Nanobody substitutions against a TF-B3 domain-containing protein

A leucine near the target's C-terminus stood out in this site, lying in a largely hydrophobic tail where the starting nanobody's loops and framework met. The target was a TF-B3 domain-containing protein from Capsella rubella, or possibly one domain of it. All structures and binding outcomes here were computed, and none was tested by experiment.

Target sequence: MDAGFDIDGDMIISKTLTRTDVDKHGRMHLPKSQVLSVLTKMKDVTEESLLNGIELEVLDTINNHSYSVILKSRNISKEFVLGTGWSTLKYSLELKEGDNLKLYWDYLNYKFIILNFEYSLIPF

Starting nanobody: EVQLVESGGGLVQPGRSLTLSCAASGFTSILNDMGWYRQAPGKQRELVAAIKDDKTAYADSVKGRFTISRDNAKNSIYLQMNSLRPEDTALYYCAALLSRLGVLYWGQGTQVTVSS

Predicted complex (target, then binder):
């Protein structure tokens, strides 16, 4: 990924999680403009497939664990959410209100990669 | 394209030593933040040793017995493991952090077994 080239910032979805994103309802709302940008680099996306839901992989490289989530459009105004699979992801990562989640769309490998800016192996 | 390849694992008797090596290839930039993790059966993967620039850190269970080092010319890190104990038995993984993005690359692991 960043082994000698810049990542495309237009392929990053960044969300500061709200209370409703981390409550028991099992969905997370996504910023529309960022989703639309990512969709330009997804294969076989149609309005119908978004209404039905698209299964996508999310990779947590820190723990080396992949999650399956469903990206879907919820209405004609194109409100985008992560639905099915979001609860498993948020529980596993212990995500809380106010946490910032950054998802990079790796269109070459067809998966989201969680970015953890300023993470360090040495904890001091 | 990016690969981390561990070597040097094996079966050894308690009290003996091993040196693990991890060679990084396919990188177009220098890796500053690297480390060794291990995972025993039924346990969570744990950090053993890490190196960033001139700084090192160790798990308490290995301090004084293990030493991490780096050879930037070979784009490699090493783990010298002395006074090995049965509880050091694990699959040892090399990891490299792309620190600007917080993306961690993992090797395939090399097995270390300490047994009579």
């Amino acid at each position: 990924m960043d082994a000698g080239f810049d990542i495309d910032g237009d392929m990053i979805i960044s969300k500061t999680l709200t209370r409703t994103d981390v409550d028991k309802h099992g969905r997370m709302h996504l910023p529309k403009s960022q989703v639309l940008s990512v969709l330009t680099k997804m294969k076989d996306v149609t309005e119908e497939s978004l209404l039905n839901g698209i299964e996508l992989e999310v990779l947590d490289t820190i723990n080396n664990h992949s999650y399956s989530v469903i990206l879907k459009s919820r209405n004609i105004s194109k409100e985008f959410v992560l639905g099915t699979g979001w609860s498993t992801l948020k529980y596993s990562l212990e995500l809380k209100e106010g946490d910032n989640l950054k998802l990079y769309w790796d269109y070459l490998n067809y998966k989201f990669i969680i970015l953890n800016f300023e993470y360090s192996l040495i904890p001091f | 394209e990016v690969q981390l390849v561990e070597s040097g694992g094996g079966l050894v008797q308690p009290g003996r030593s091993l040196t693990l090596s991890c060679a990084a290839s396919g990188f177009t930039s220098i890796l500053n933040d690297m480390g060794w993790y291990r995972q025993a059966p039924g346990k969570q993967r744990e950090l053993v040793a890490a190196i960033k620039d001139d700084k090192t850190a160790y798990a308490d269970s290995v301090k004084g017995r293990f030493t991490i080092s780096r050879d930037n010319a070979k784009n490699s890190i090493y783990l010298q493991m002395n006074s090995l104990r049965p509880e050091d038995t694990a699959l040892y993984y090399c990891a490299a952090l792309l620190s600007r993005l917080g993306v961690l690359y993992w090797g395939q692991g090399t097995q270390v077994t300490v047994s009579s």

Residues are numbered sequentially along each chain, without an antibody numbering scheme. Every substitution was in the binder, and each candidate was built from the running best and compared with it.

Phe27Tyr/Leu98Asp changed a CDR1 ring that rested on target Ala3 and a CDR3 leucine that grazed target Asp2 and Ala3. The pair was predicted to improve binding and became the running best. Tyr27 lay against target Gly4, while Asp98 had no lasting contact. Elsewhere, binder Ala50 reached target Ile122, and binder Arg100 hydrogen-bonded to the backbone of target Phe5. Replacing a little-used hydrophobic side chain may have helped CDR3 settle, but neither substitution was tested alone.

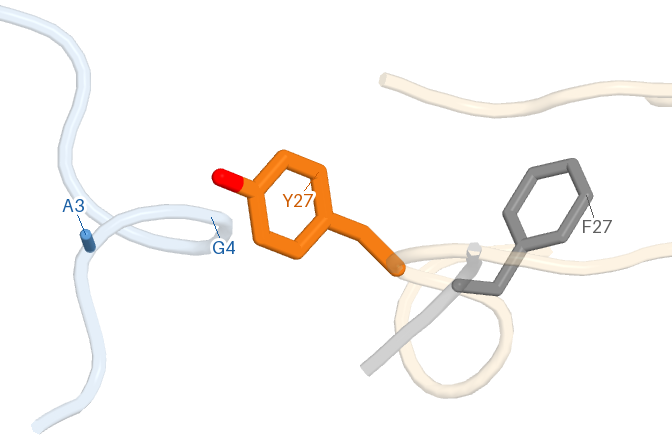
Phe27Tyr beside target Ala3 and Gly4, with the old side chain gray, the new one orange and target residues blue. Throughout, dashed lines are the polar contacts of just the one model drawn; only those that persist from model to model count as bonds in the text.

Ser29Gly/Leu101Trp replaced a CDR1 serine with no regular partner and a CDR3 leucine that touched target Ile7 and Phe117 and shared a backbone hydrogen bond with target Asn116. This was predicted to impair binding severely. The candidate could not be placed reliably on the target. The indole may have been too bulky, or the glycine may have loosened CDR1.

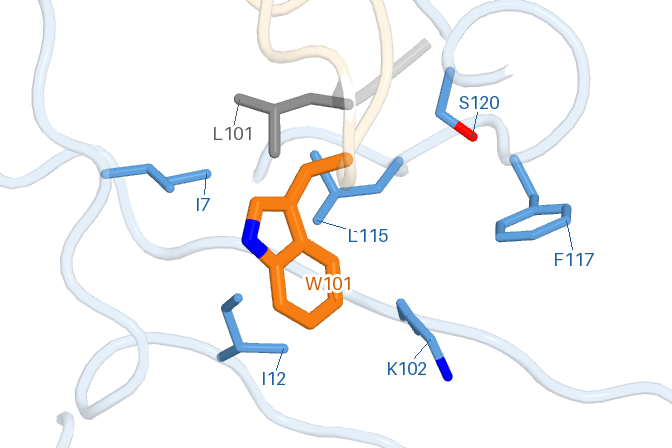
Leu101Trp among target residues including Ile7, Leu115 and Phe117.

In Met34Ala/Val103Leu, the CDR1 methionine had only brushed target Leu121, and the CDR3 valine had sat against target Thr61. The substitutions were predicted to impair binding and were dropped. Leu103 met target Phe5 and Leu115 instead, while binder Leu97 gained target Leu121 and binder Leu101 gained target Phe5. However, binder Asp33 lost its hold on target Ser120 and Leu121, hydrogen bonds included. Position 34 usually faces the nanobody core, so shrinking it may have displaced its neighbor, though the larger residue at 103 could also have shifted the fit.

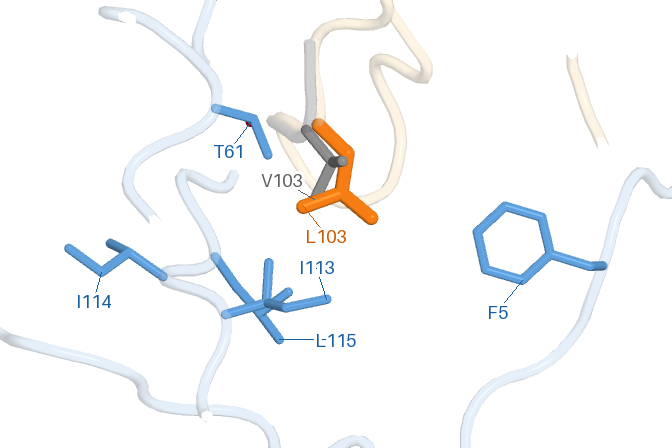
Val103Leu with target Phe5, Thr61 and Leu115 among the residues drawn.

Asp33Glu lengthened a CDR1 acid that lay against target Leu121 and hydrogen-bonded to its backbone and to target Ser120. Predicted to improve binding, it joined Phe27Tyr/Leu98Asp in the running best. Glu33 kept those interactions and also pressed against Ser120. The extra methylene probably let the carboxylate reach its partners more comfortably while covering more of the tail.

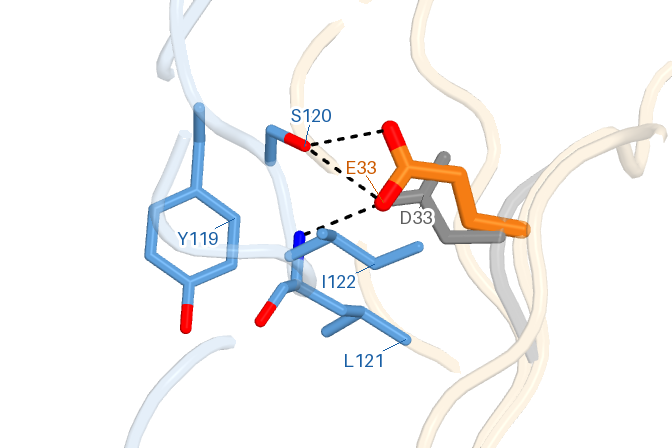
Asp33Glu next to target Tyr119, Ser120, Leu121 and Ile122.

Tyr105Gly removed a ring at the end of CDR3 that had no persistent target contact in the running best. The model predicted that this would greatly impair binding, and it found no dependable bound arrangement. Lost contacts did not explain the result. Glycine may have made the backbone too mobile between binder Leu104 and Trp106, both of which hydrogen-bonded to target Thr61.

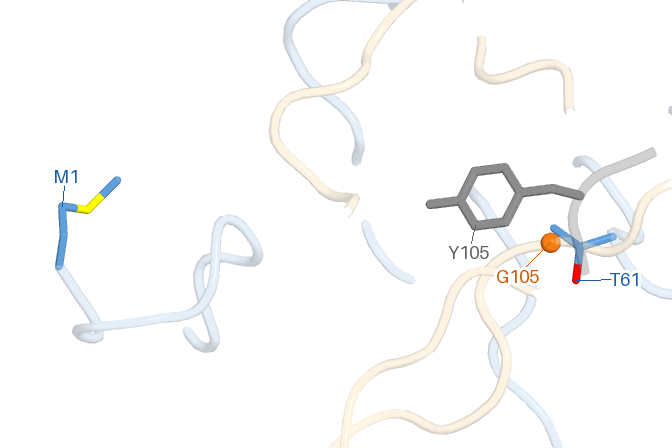
Tyr105Gly with target Met1 and Thr61.

Leu101Ile/Val103Ile exchanged the leucine on target Ile7 and the valine on target Thr61 for a close chemical relative. The candidate was predicted to impair binding and was set aside. Ile101 kept Ile7 and the backbone bond to target Asn116 and added target Phe117, while Ile103 touched target Ile113 and Leu115 as well as Thr61. These added contacts did not account for the decline, which might have reflected strain in a closely fitted loop.

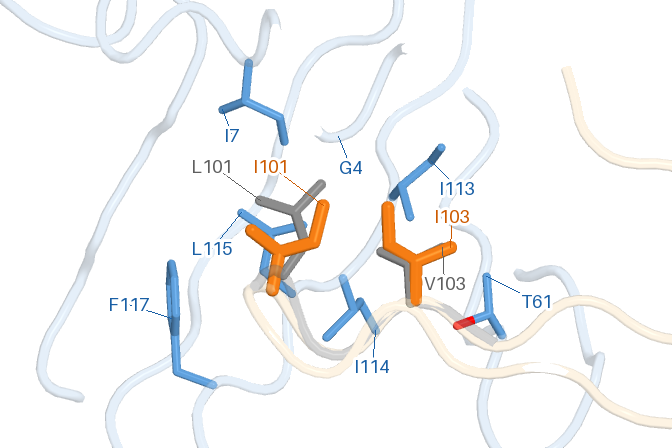
Leu101Ile/Val103Ile near target Ile7, Thr61, Ile113, Leu115 and Phe117.

Leu101Met/Val103Ser put a flexible chain at the position facing target Ile7 and a small polar one at the position facing target Thr61. Together they were predicted to impair binding sharply, and no trustworthy complex emerged. Serine would offer little to the hydrophobic surroundings of Thr61, although the methionine could also have contributed.

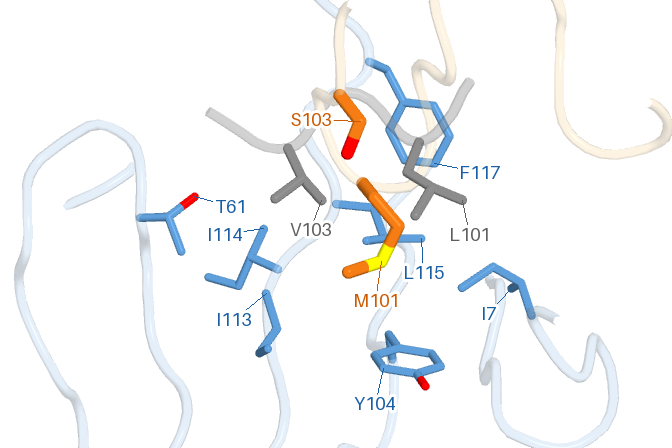
Leu101Met/Val103Ser amid target residues including Ile7, Thr61, Leu115 and Phe117.

Tyr27Ile/Ala57Glu altered the CDR1 tyrosine, which by then rested on target Phe5, and a CDR2 alanine beside target Ile122. Predicted binding was essentially unchanged, so the running best stayed. Both new side chains kept the same partners, though binder Gly102 lost its hydrogen bond to target Asn116. The two positions seemed to have room for different side chains, unless opposing effects cancelled.

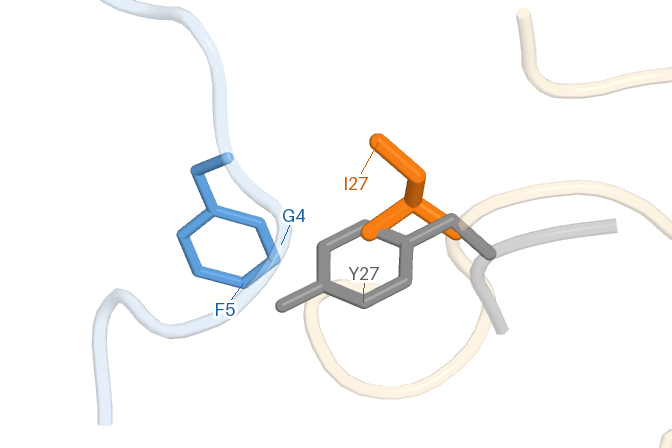
Tyr27Ile beside target Gly4 and Phe5.

Gly102Ser added a side chain to the CDR3 residue whose backbone hydrogen-bonded to target Asn116. This alone was predicted to impair binding heavily, leaving the nanobody's position uncertain. The loop probably needed either the close approach or the backbone angles that glycine allows.

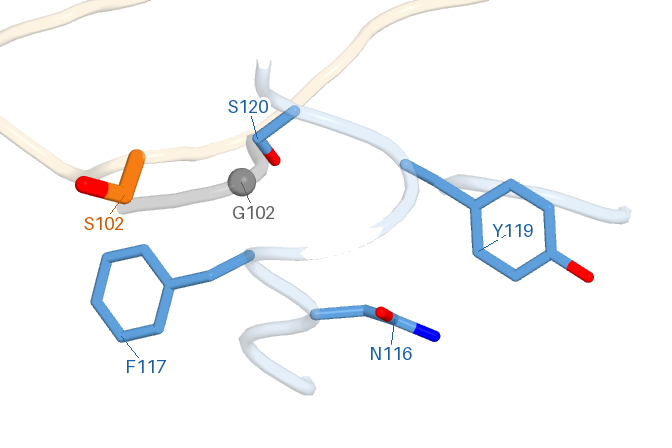
Gly102Ser with target Asn116, Phe117, Tyr119 and Ser120.

Val103Asn/Leu104Trp replaced the valine on target Thr61 and the adjoining leucine, which nestled among target Thr61, Ile62 and Leu121 and bonded to Thr61 through its backbone. The pair was predicted to impair binding by a wide margin. No convincing binding mode remained. A polar amide in hydrophobic surroundings and an oversized ring in the leucine's space were both plausible causes.

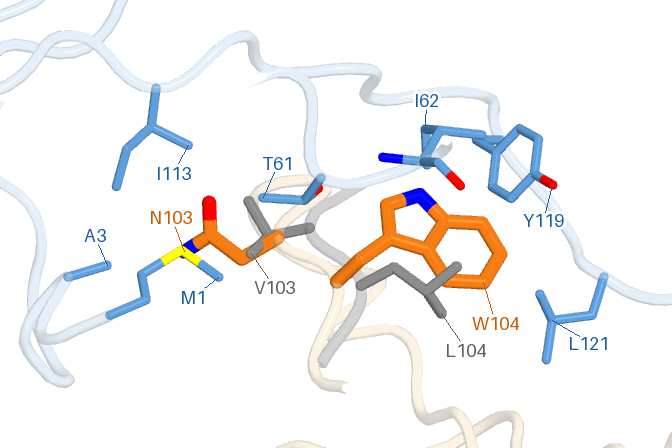
Val103Asn/Leu104Trp laid onto the earlier design's pose, near target Thr61, Ile62, Ile113 and Leu121.

Leu101Phe/Tyr105Thr changed the leucine against target Ile7 and the tyrosine that lacked a steady partner. It left predicted binding about level and was not carried forward. Phe101 retained Ile7 and the backbone bond to target Asn116 and reached target Phe117, while binder Ala50 gained target Leu121. Thr105 formed no lasting contact. Position 101 apparently accepted a phenyl ring, and position 105 could do without one, which supported backbone mobility as the trouble with Tyr105Gly.

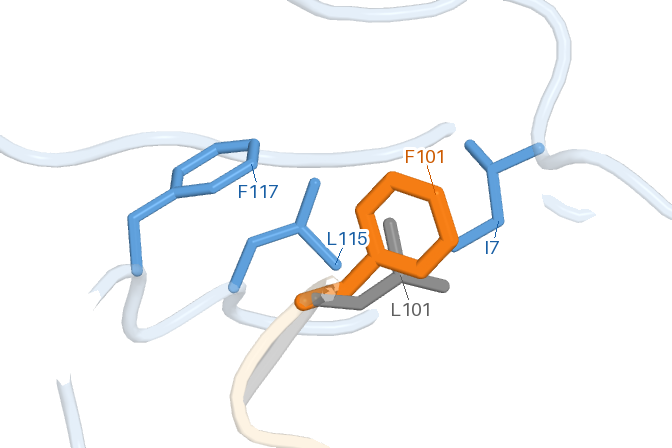
Leu101Phe beside target Ile7, Leu115 and Phe117.

Gly102Trp placed an indole on the glycine that bonded to target Asn116. It was predicted to impair binding drastically, and the complex could not be modelled with confidence. Since small serine and large tryptophan fared alike, the loss of glycine itself was the likely problem.

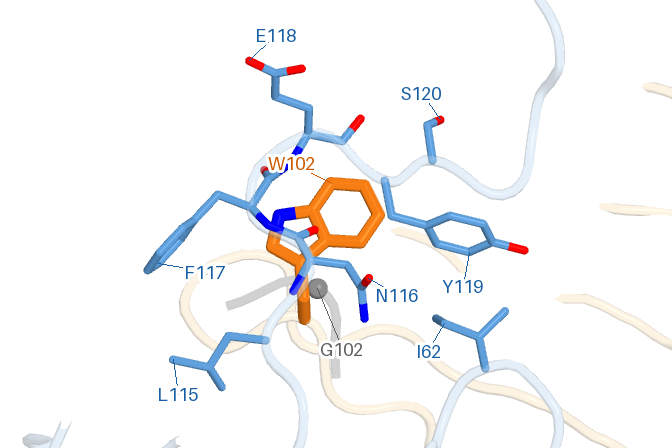
Gly102Trp laid onto the earlier design's pose, near target Ile62 and the stretch from Leu115 to Ser120.

Lys55Trp swapped a CDR2 lysine that leaned on the target's terminal Phe124. The prediction for binding hardly moved, and the lysine stayed. Trp55 only skimmed target Ile122, while binder Arg45 in the framework gained a hydrogen bond to the backbone of target Asn63. The Phe124 contact was perhaps minor, or its loss was offset.

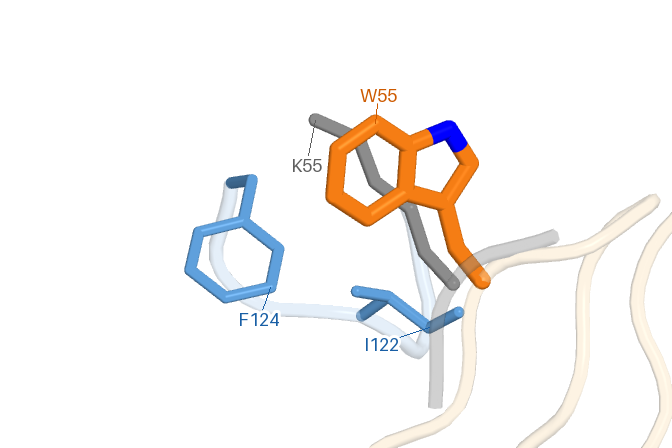
Lys55Trp with target Ile122 and Phe124.

Ile30His/Ser99Trp involved a CDR1 isoleucine in light contact with target Phe5 and a CDR3 serine with no consistent partner. The combination was predicted to impair binding strongly. Neither new residue engaged the target steadily, and binder Arg100 lost its bond to the Phe5 backbone, although binder Glu1 picked up target Met1 and Asp2. Either substitution may have disturbed the loops around Arg100.

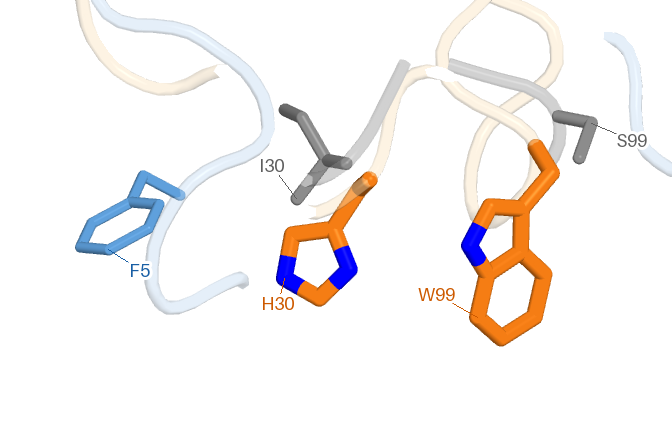
Ile30His/Ser99Trp with target Phe5.

Glu33Asp/Arg100Lys kept both charges while shortening the acid on target Ser120 and Leu121 and replacing the arginine bonded to the backbone of target Phe5. The pair was predicted to impair binding profoundly and gave no reliable placement. Aspartate had supported a bound model in earlier designs, so losing arginine's reach and guanidinium group probably added to the cost, though that change was not isolated.

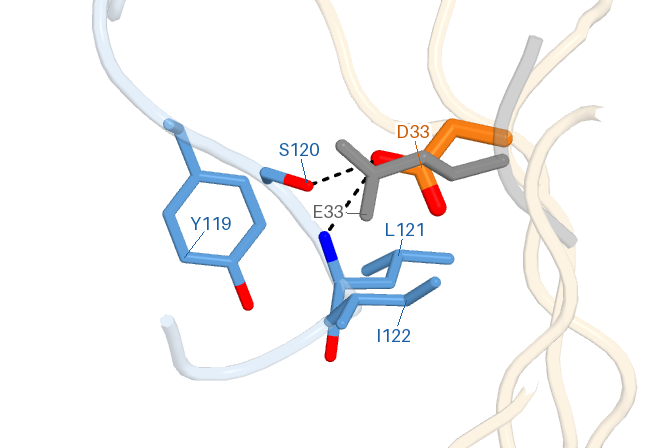
Glu33Asp next to target Tyr119, Ser120, Leu121 and Ile122.

Val103Leu/Leu104Gln enlarged the valine on target Thr61 and put an amide in place of the leucine spanning target Thr61, Ile62 and Leu121. These substitutions were predicted to impair binding greatly, with no well-defined complex. The earlier candidate carrying Val103Leu had suffered less, which suggested, without proving it, that glutamine was poorly suited to the hydrophobic space at 104.

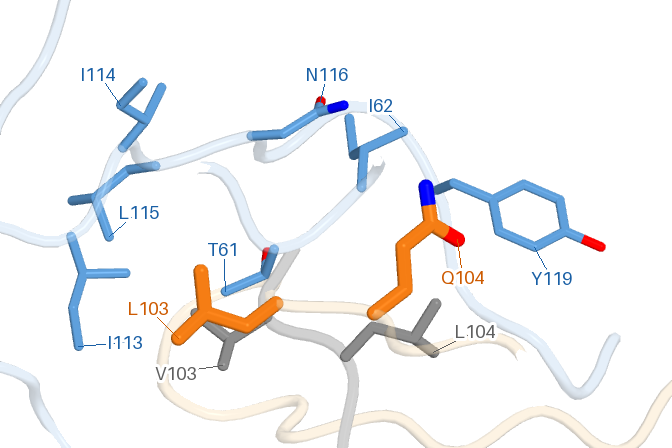
Val103Leu/Leu104Gln among target residues including Thr61, Ile62, Leu115 and Tyr119.

Tyr27Lys traded the ring on target Phe5 for a flexible, charged chain. It made no appreciable difference to predicted binding and was not kept. Lys27 made only glancing contact with Phe5, so close packing there appeared to contribute little.

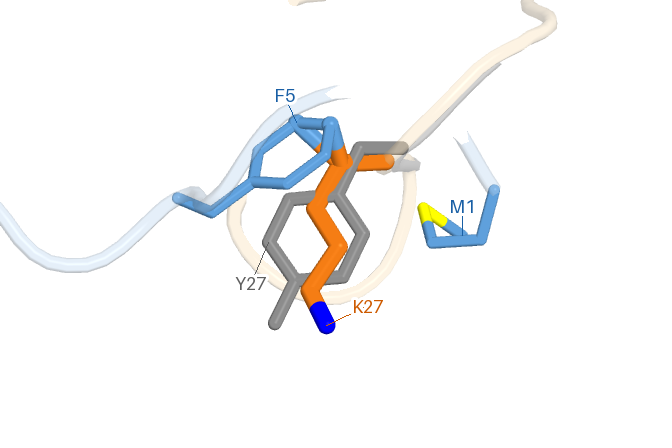
Tyr27Lys with target Met1 and Phe5.

The best design overall carried Phe27Tyr/Asp33Glu/Leu98Asp. It was predicted to bind far better than the starting nanobody, and its modelled interface was moderately confident.

Final nanobody: EVQLVESGGGLVQPGRSLTLSCAASGYTSILNEMGWYRQAPGKQRELVAAIKDDKTAYADSVKGRFTISRDNAKNSIYLQMNSLRPEDTALYYCAALDSRLGVLYWGQGTQVTVSS

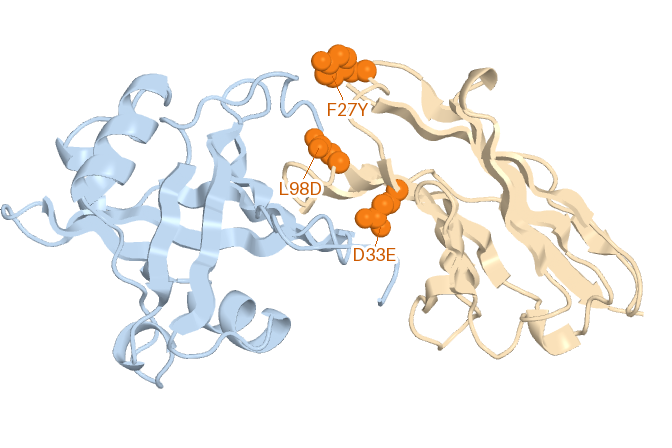
The whole final complex, with the target pale blue, the binder pale orange and the side chains of Phe27Tyr/Asp33Glu/Leu98Asp as orange spheres.

The predictions favored a binder that held the target's C-terminal tail and fitted CDR3 closely against target Thr61, Ile62 and Asn116. On the tail, glutamate was preferred to aspartate at binder position 33, where it hydrogen-bonded to target Ser120 and Leu121. Binder Leu97 covered target Tyr119 to Leu121, and CDR2 lay over target Ile122. In CDR3, the favored pattern was arginine at 100 for the target Phe5 backbone, leucine or phenylalanine at 101 for target Ile7, glycine at 102 for target Asn116, compact valine at 103 and hydrophobic leucine at 104. Framework Trp106 added a hydrogen bond to the target Thr61 backbone. Binder positions 27, 55 and 57 were more forgiving.

The clearest things to avoid, each tested alone, were a side chain at binder position 102 and glycine at 105. Paired substitutions argued less directly against polar or larger residues at 103 and 104, lysine at 100, tryptophan at 99 or 101, and alanine at 34. Extra contacts alone did not ensure better predicted binding, and preserving the shape of CDR3 appeared to matter more.